Q: Which surface of the bacterial transcriptional repressor AseR does this antibody Fv cover?

Target: MDASLRQLDLVTVFRACADRTRLRILNLLRGGELCVCDLVDVLDVPQPTASRHLAYLRKAGLVVARKEGLWHYYRLVSSESEFHRKLLECLQACADVDAELNGDQERLRLGCRPDCCD

Starting antibody: VH: QVQLVQSGAEVKKPGSSVKVSCKASGGLFSIHVISWVRQAPGQGLEYLGEVIPGEGRTNYNKKFKGRVTITADKSTSTAYMELSSLRSEDTAVYYCARMSPDAKLLSFSLDYWGQGTMVTVSS VL: DVVMTQSPLSLPVTLGQPASISCRSSQSLLNNKYNTSFNWFQQRPGQSPRRLIYKVSNRASGVPDRFSGSGSGTDFTLKISRVEAEDVGVYYCMQVGRRDITFGQGTKLEIK

Folding the sequences together gives this model.
Amino acid sequence: MDASLRQLDLVTVFRACADRTRLRILNLLRGGELCVCDLVDVLDVPQPTASRHLAYLRKAGLVVARKEGLWHYYRLVSSESEFHRKLLECLQACADVDAELNGDQERLRLGCRPDCCD
Amino acid sequence: QVQLVQSGAEVKKPGSSVKVSCKASGGLFSIHVISWVRQAPGQGLEYLGEVIPGEGRTNYNKKFKGRVTITADKSTSTAYMELSSLRSEDTAVYYCARMSPDAKLLSFSLDYWGQGTMVTVSS
Amino acid sequence: DVVMTQSPLSLPVTLGQPASISCRSSQSLLNNKYNTSFNWFQQRPGQSPRRLIYKVSNRASGVPDRFSGSGSGTDFTLKISRVEAEDVGVYYCMQVGRRDITFGQGTKLEIK
């Protein structure tokens, strides 16, 4: 049995979501796997800051990381859990009404380095 | 409810420049990309470029790079497209359109179009 | 650049009959790091283009259900189950990649 979602600490999950930068990261990852460079470019924060937030999300069981060569890639944890599915629906609803989250999707498409991490 | 209203028709001489405006209402202007597309008489649609208002990120079709400048003024919810060194083959209807994400499908599309601005280049 | 090729370029159709328009991309739209999007637009005579179909198969608001889209990879199709007089116009496919936005040449639909 996959322990990642069935052993989630609910308080830890909600604390991980209670941060503007982490909400932006979660929203950006809804479209699939992204490298840390893409996230840094959209968020416009120093890479150590982005990495710290990604570590927090990973510890909370919300994202997973993989390494390919010199680059780290992140994606949302996949689960059939109703809780996880509802959480993602909540993020989608936030993106519908929040100007910064909507703008993040546009910034991702028009990133300043289209070959970043390639 | 989103509306894009463009400035009126222009007649220009070769070698001059034209600046077309596109005012947005009824939506979130500052975060949505405004794209510009033209259509020469009897021809198809051709993408020129786009801008994210406020932030100023742009993308240009390489065919027009160097002649097209696209800007936006967030305070007036207005985007601008300027085409320089006009030639007779630049005679076309110029459209602005909003490039918007669909949050559910994570896709991009031109969901609202302006009425078009005819630019005629003749000597 | 991704080239979008439509077929046919001219489509005379008898009123009430089905119509089908193909669009082919020069590169697959599936394997894109940033989710390439495929769309269809209609331009009636004398009017601005309007969105018909977005993300391959989703009808835009106000588009009749006689319009449907399908396809994946490099091959995409717009179908009209029963052509009506108001369907006269030019139909364009479009792909939106990261920085590469390209249209097909257009397909002129006419009632014969």
């Amino acid at each position: 049995m996959d322990a990642s979602l069935r052993q989630l600490d609910l308080v830890t999950v909600f604390r991980a979501c209670a941060d503007r930068t982490r909400l932006r990261i979660l929203n950006l990852l809804r479209g699939g796997e992204l490298c840390v460079c893409d996230l840094v470019d959209v968020l416009d924060v120093p890479q150590p800051t982005a990495s710290r937030h990604l570590a927090y999300l990973r510890k909370a069981g919300l994202v997973v990381a993989r390494k390919e060569g010199l680059w780290h890639y992140y994606r949302l944890v996949s689960s059939e859990s109703e809780f996880h599915r509802k959480l993602l629906e909540c993020l989608q609803a936030c993106a519908d009404v929040d100007a910064e989250l909507n703008g993040d999707q546009e910034r991702l498409r028009l990133g300043c380095r289209p070959d970043c991490c390639d | 409810q989103v509306q894009l209203v463009q400035s009126g028709a222009e007649v220009k001489k070769p070698g001059s420049s034209v600046k077309v405006s596109c005012k947005a209402s009824g939506g979130l202007f500052s975060i949505h990309v405004i794209s510009w597309v033209r259509q020469a008489p009897g021809q198809g649609l051709e993408y020129l470029g786009e801008v994210i208002p406020g932030e100023g990120r742009t993308n240009y079709n390489k065919k027009f790079k160097g002649r097209v400048t696209i800007t936006a003024d967030k305070s007036t919810s207005t985007a601008y497209m300027e085409l320089s060194s006009l030639r007779s083959e630049d005679t076309a209807v110029y459209y602005c359109a909003r490039m918007s994400p669909d949050a559910k499908l994570l896709s991009f599309s031109l969901d609202y179009w302006g009425q078009g601005t005819m630019v005629t280049v003749s000597s | 650049d991704v080239v979008m090729t439509q077929s046919p370029l001219s489509l005379p159709v008898t009123l009430g009959q089905p119509a089908s328009i193909s669009c082919r991309s020069s590169q697959s739209l599936l394997n894109n790091k940033y989710n390439t999007s495929f769309n269809w637009f209609q331009q009636r005579p004398g009017q601005s283009p309007r969105r018909l179909i977005y993300k391959v198969s989703n009808r835009a608001s106000g588009v009749p259900d006689r319009f449907s889209g399908s396809g994946s990879g490099t091959d995409f199709t717009l179908k009209i189950s029963r052509v009506e007089a108001e369907d006269v116009g030019v139909y364009y496919c479009m792909q939106v990649g990261r920085r590469d936005i390209t249209f097909g040449q257009g397909t002129k639909l006419e009632i014969k």

A: Mainly a charged helical stretch near the C terminus, the loop after it, and a neighbouring patch from earlier in the chain. All structures and changes in binding described here are predictions, not measurements. HC and LC mark the antibody's heavy and light chains, each numbered sequentially; residues without a chain label are the target's.

Q: The starting design is the incumbent. What does HC E50D + LC R98M do?

A: It ranks lower. HC D50 keeps the salt bridge to R109 but loses L110, while LC M98 rests against L108, giving up R109, P114 and a hydrogen bond to the R113 backbone. Either swap could be responsible.

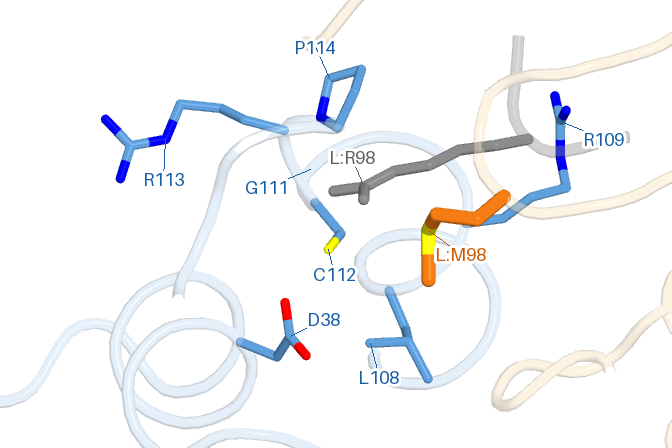
LC R98M near L108, R109, R113 and P114, with the old side chain gray, the new one orange and target residues blue. The close-ups each come from a single predicted structure, whose polar contacts are dashed; some don't hold up in repeat predictions, and the text doesn't count them.

Q: And HC A103K?

A: Predicted binding is weaker. Like alanine, lysine touches D96 and hydrogen-bonds to R30 through its backbone. HC 103's own contacts therefore don't explain the drop, though LC N35 loses its hydrogen bond to the G31 backbone.

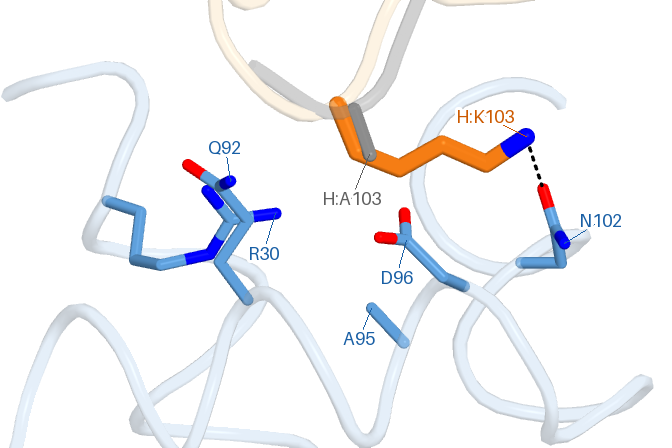
HC A103K near R30 and D96.

Q: What about HC R57D + HC M99R?

A: That design ranks far lower, with no reliable binding pose. In the incumbent, HC R57 forms a salt bridge with D41 and hydrogen-bonds to the backbones of D41, R107 and L110, while HC M99 grazes E106 and R109. An acid near D41 or another arginine near R109 could be repelled.

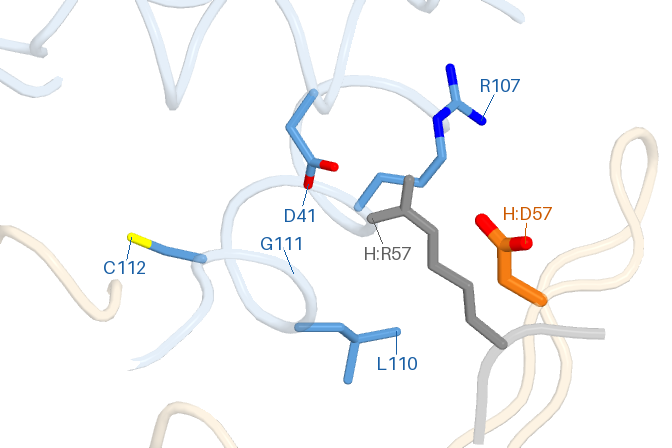
HC R57D near D41, R107 and L110.

Q: How does HC I52L + HC E55D fare?

A: It ranks higher and becomes the incumbent. HC L52 still lies against E106 and R107 but leaves L110. HC D55 keeps the salt bridge to R107 without glutamate's additional packing. The pair may fit around R107 more comfortably, but no new contact explains the gain, and neither swap can be credited alone.

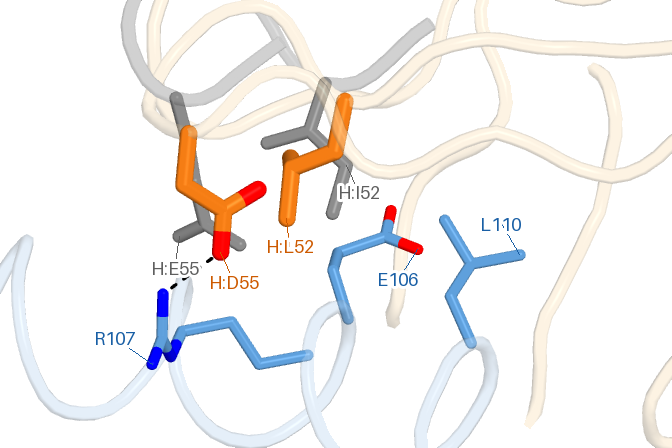
HC I52L + HC E55D beside E106, R107 and L110.

Q: With those carried forward, what does HC T58Y do?

A: It is predicted to be neutral, so the incumbent stays. Threonine has no consistent target contact and tyrosine only brushes L110, suggesting a peripheral position.

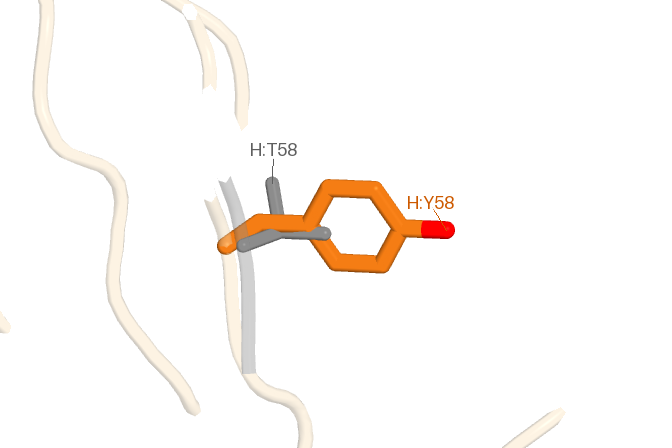
HC T58Y, with no target residue close enough to show.

Q: And HC V33K + HC D55G?

A: Predicted binding is much weaker, and the pose becomes uncertain. The incumbent has HC V33 against E106 and HC D55 paired with R107. Glycine cannot form that salt bridge, and lysine may be too long for valine's space despite complementing E106 in charge.

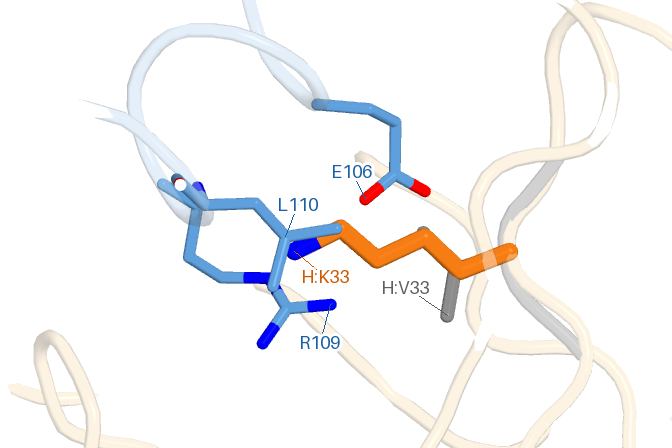
HC V33K near E106, R109 and L110, overlaid on the earlier design's pose.

Q: What happens with LC N35D?

A: The ranking hardly moves, and the swap is not kept. This CDR-L1 asparagine only skims G31 in the incumbent, and aspartate makes no lasting contact, so there seems little to lose.

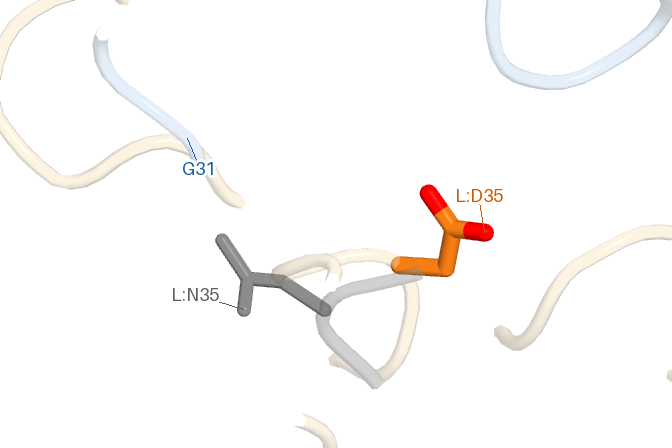
LC N35D near G31.

Q: What about HC E50D alone?

A: It is predicted to be deleterious. The R109 salt bridge survives, but contact with L110 goes. HC R57 also loses its hydrogen bond to the D41 backbone, and HC M99 leaves R109. Since the charge is unchanged, glutamate's extra reach probably matters at this CDR-H2 position.

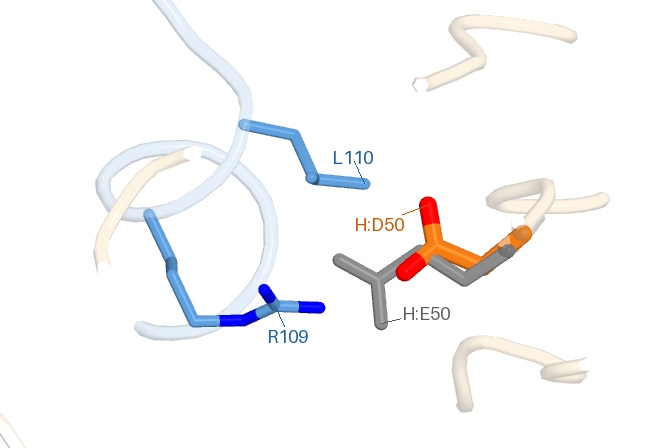
HC E50D beside R109 and L110.

Q: And HC M99F + HC F108D?

A: The design ranks far lower and yields no dependable pose. In the incumbent's CDR-H3, HC M99 meets R109 and HC F108 lies across Q105, E106 and R109. Aspartate cannot supply that broad surface and may repel E106, while a rigid ring at HC 99 may fit poorly. Their effects cannot be separated here.

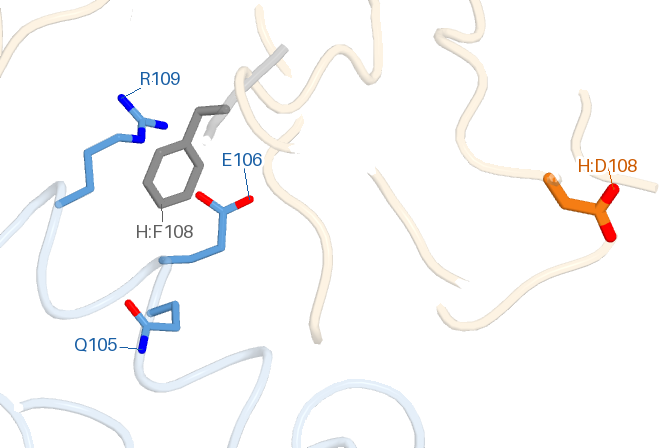
HC F108D near Q105, E106 and R109, overlaid on the earlier design's pose.

Q: How about HC L28K + HC E50P?

A: The modelled interaction gets weaker. HC 28 loses only a glancing contact with A99. HC P50 touches L110 but cannot pair with R109, and HC R57 again loses its bond to the D41 backbone. The missing salt bridge is a plausible cause, though the proline is not tested alone.

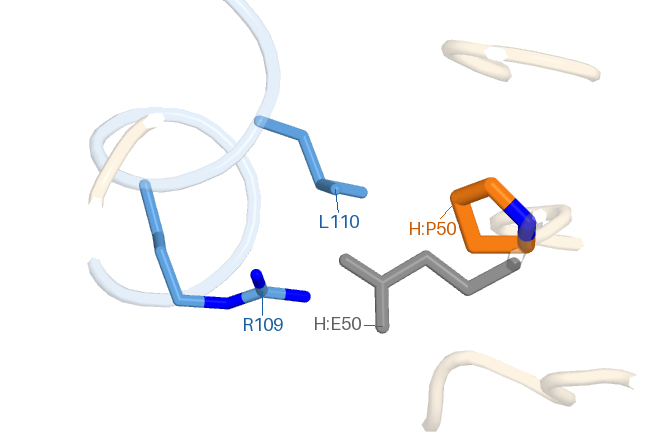
HC E50P beside R109 and L110.

Q: What does HC D55W + HC R57W give?

A: Weaker predicted binding. Both rings find contacts: HC W55 with R107, and HC W57 with D41, R107, L110 and G111. But the salt bridges to R107 and D41 vanish, along with the arginine's hydrogen bonds to the target backbone. Bulk apparently cannot replace these polar pairings.

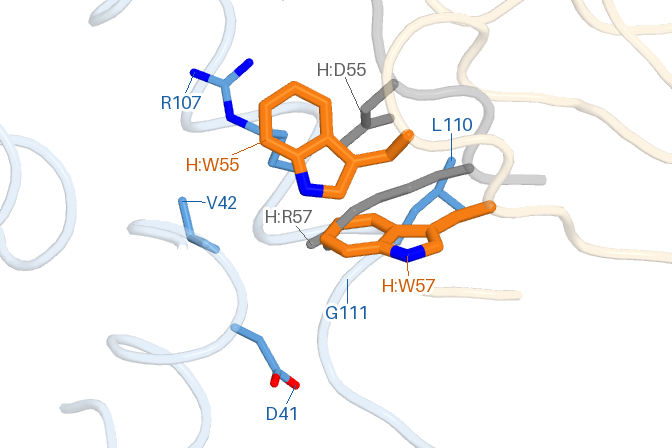
HC D55W + HC R57W near D41, R107, L110 and G111.

Q: And HC P101Y?

A: The modelled interaction gets stronger, making this the incumbent. Proline touches E106, whereas tyrosine lies against Q105. HC M99 gains contact with E106 and LC R99 gains a backbone-to-backbone hydrogen bond with R109, although HC A103 leaves A95 and D96. Replacing the constrained proline may let CDR-H3 settle differently along the helix, with the ring offering a flat packing surface.

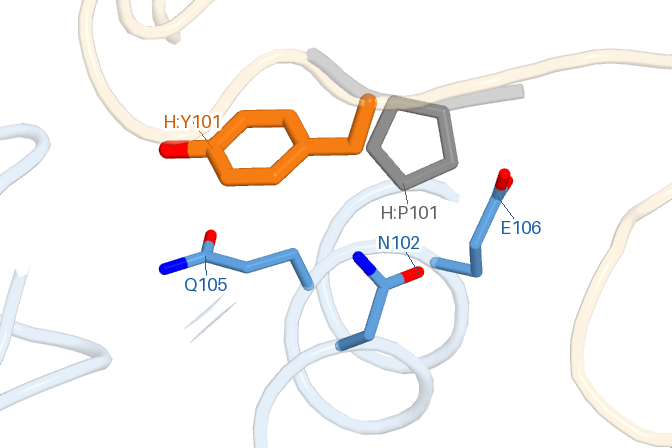
HC P101Y near N102, Q105 and E106.

Q: On that background, what does HC V33Y do?

A: It ranks far lower. Tyrosine retains valine's contacts with E106 and L110, adds R109 and hydrogen-bonds to the E106 backbone. However, HC E50 loses L110, HC M99 loses E106 and HC R57 loses its bond to the D41 backbone. The large ring may gain its contacts by displacing its neighbours.

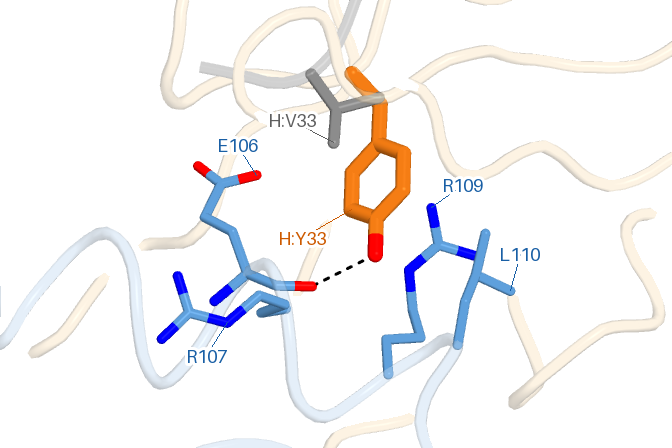
HC V33Y near E106, R109 and L110.

Q: What about HC L106T + LC V96Y?

A: Together they are predicted to be deleterious. HC L106 covers R30 and G31, whereas the shorter threonine scarcely reaches R30. LC Y96 keeps valine's contact with R109 and adds a hydrogen bond, but LC R99 loses its backbone bond there. The losses may outweigh the gains, with neither swap isolated.

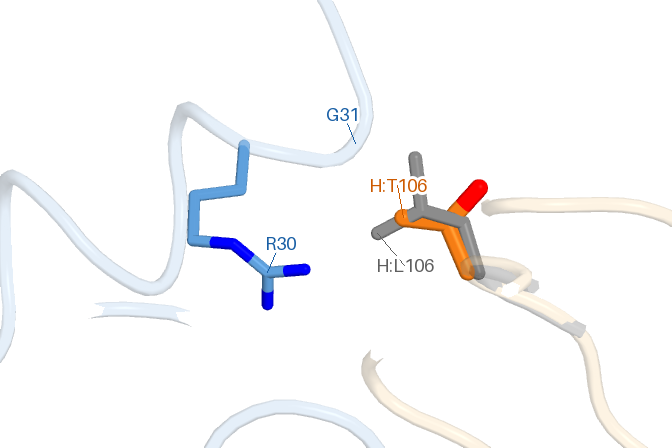
HC L106T beside R30 and G31.

Q: And HC L52K?

A: It ranks lower. Lysine keeps leucine's contacts with E106 and R107 and adds a salt bridge to E106. Meanwhile HC I31 loses G103, HC M99 loses E106 and LC R99 loses L110. The new pairing may not repay that lost packing and the cost of stripping water from a charge.

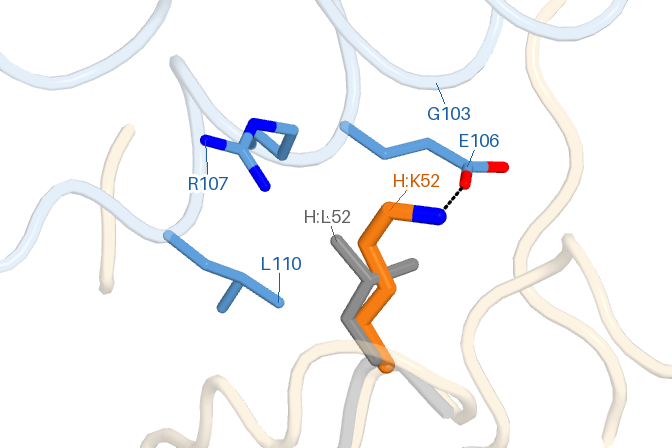
HC L52K near G103, E106, R107 and L110.

Q: How does HC F108K fare?

A: Predicted binding is much weaker. Phenylalanine spans Q105, E106 and R109; lysine keeps only R109, and HC M99 also loses E106. A broad ring seems to suit this spot better than a charge, plausibly because these polar target residues also offer carbon surfaces to rest on.

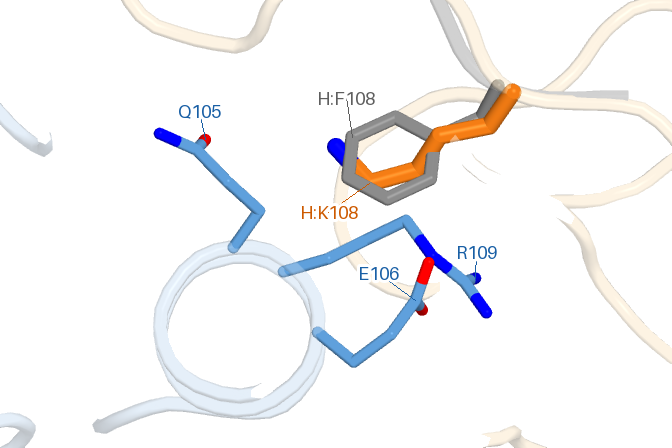
HC F108K beside Q105, E106 and R109.

Q: Which design ranks highest overall?

A: HC I52L + HC E55D + HC P101Y. It ranks far higher than the start, with moderate confidence in its predicted interface.

Its sequence: VH: QVQLVQSGAEVKKPGSSVKVSCKASGGLFSIHVISWVRQAPGQGLEYLGEVLPGDGRTNYNKKFKGRVTITADKSTSTAYMELSSLRSEDTAVYYCARMSYDAKLLSFSLDYWGQGTMVTVSS VL: DVVMTQSPLSLPVTLGQPASISCRSSQSLLNNKYNTSFNWFQQRPGQSPRRLIYKVSNRASGVPDRFSGSGSGTDFTLKISRVEAEDVGVYYCMQVGRRDITFGQGTKLEIK

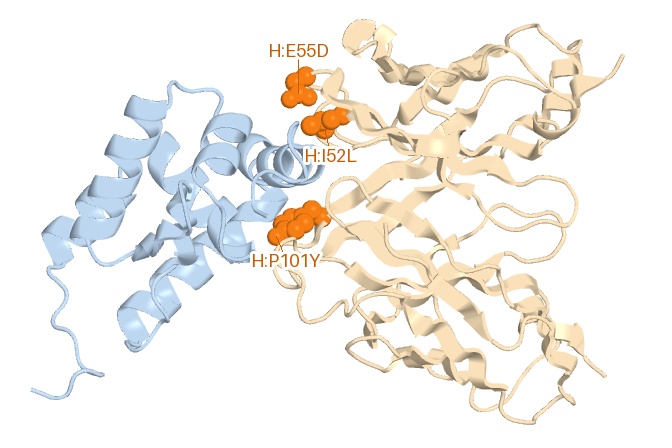
The whole complex, with AseR pale blue, the antibody pale orange and the side chains of HC I52L + HC E55D + HC P101Y as orange spheres.

Q: So what does this target want from a binder?

A: The predictions favor close packing along Q105 to L110, supported by matched charges. For packing, they favor aromatics at HC 101 and HC 108, compact valine at HC 33 and leucine over lysine at HC 52. For charge, they favor glutamate at HC 50, long enough to meet both R109 and L110. Paired swaps suggest, less certainly, HC D55 facing R107, HC R57 facing D41 and HC L106 covering R30 and G31. The swaps at HC 58 and LC 35 matter little.

They disfavor bulk at HC 33, charge at HC 108, tryptophans replacing the CDR-H2 salt bridges, and extra contacts that come at the expense of neighbouring ones.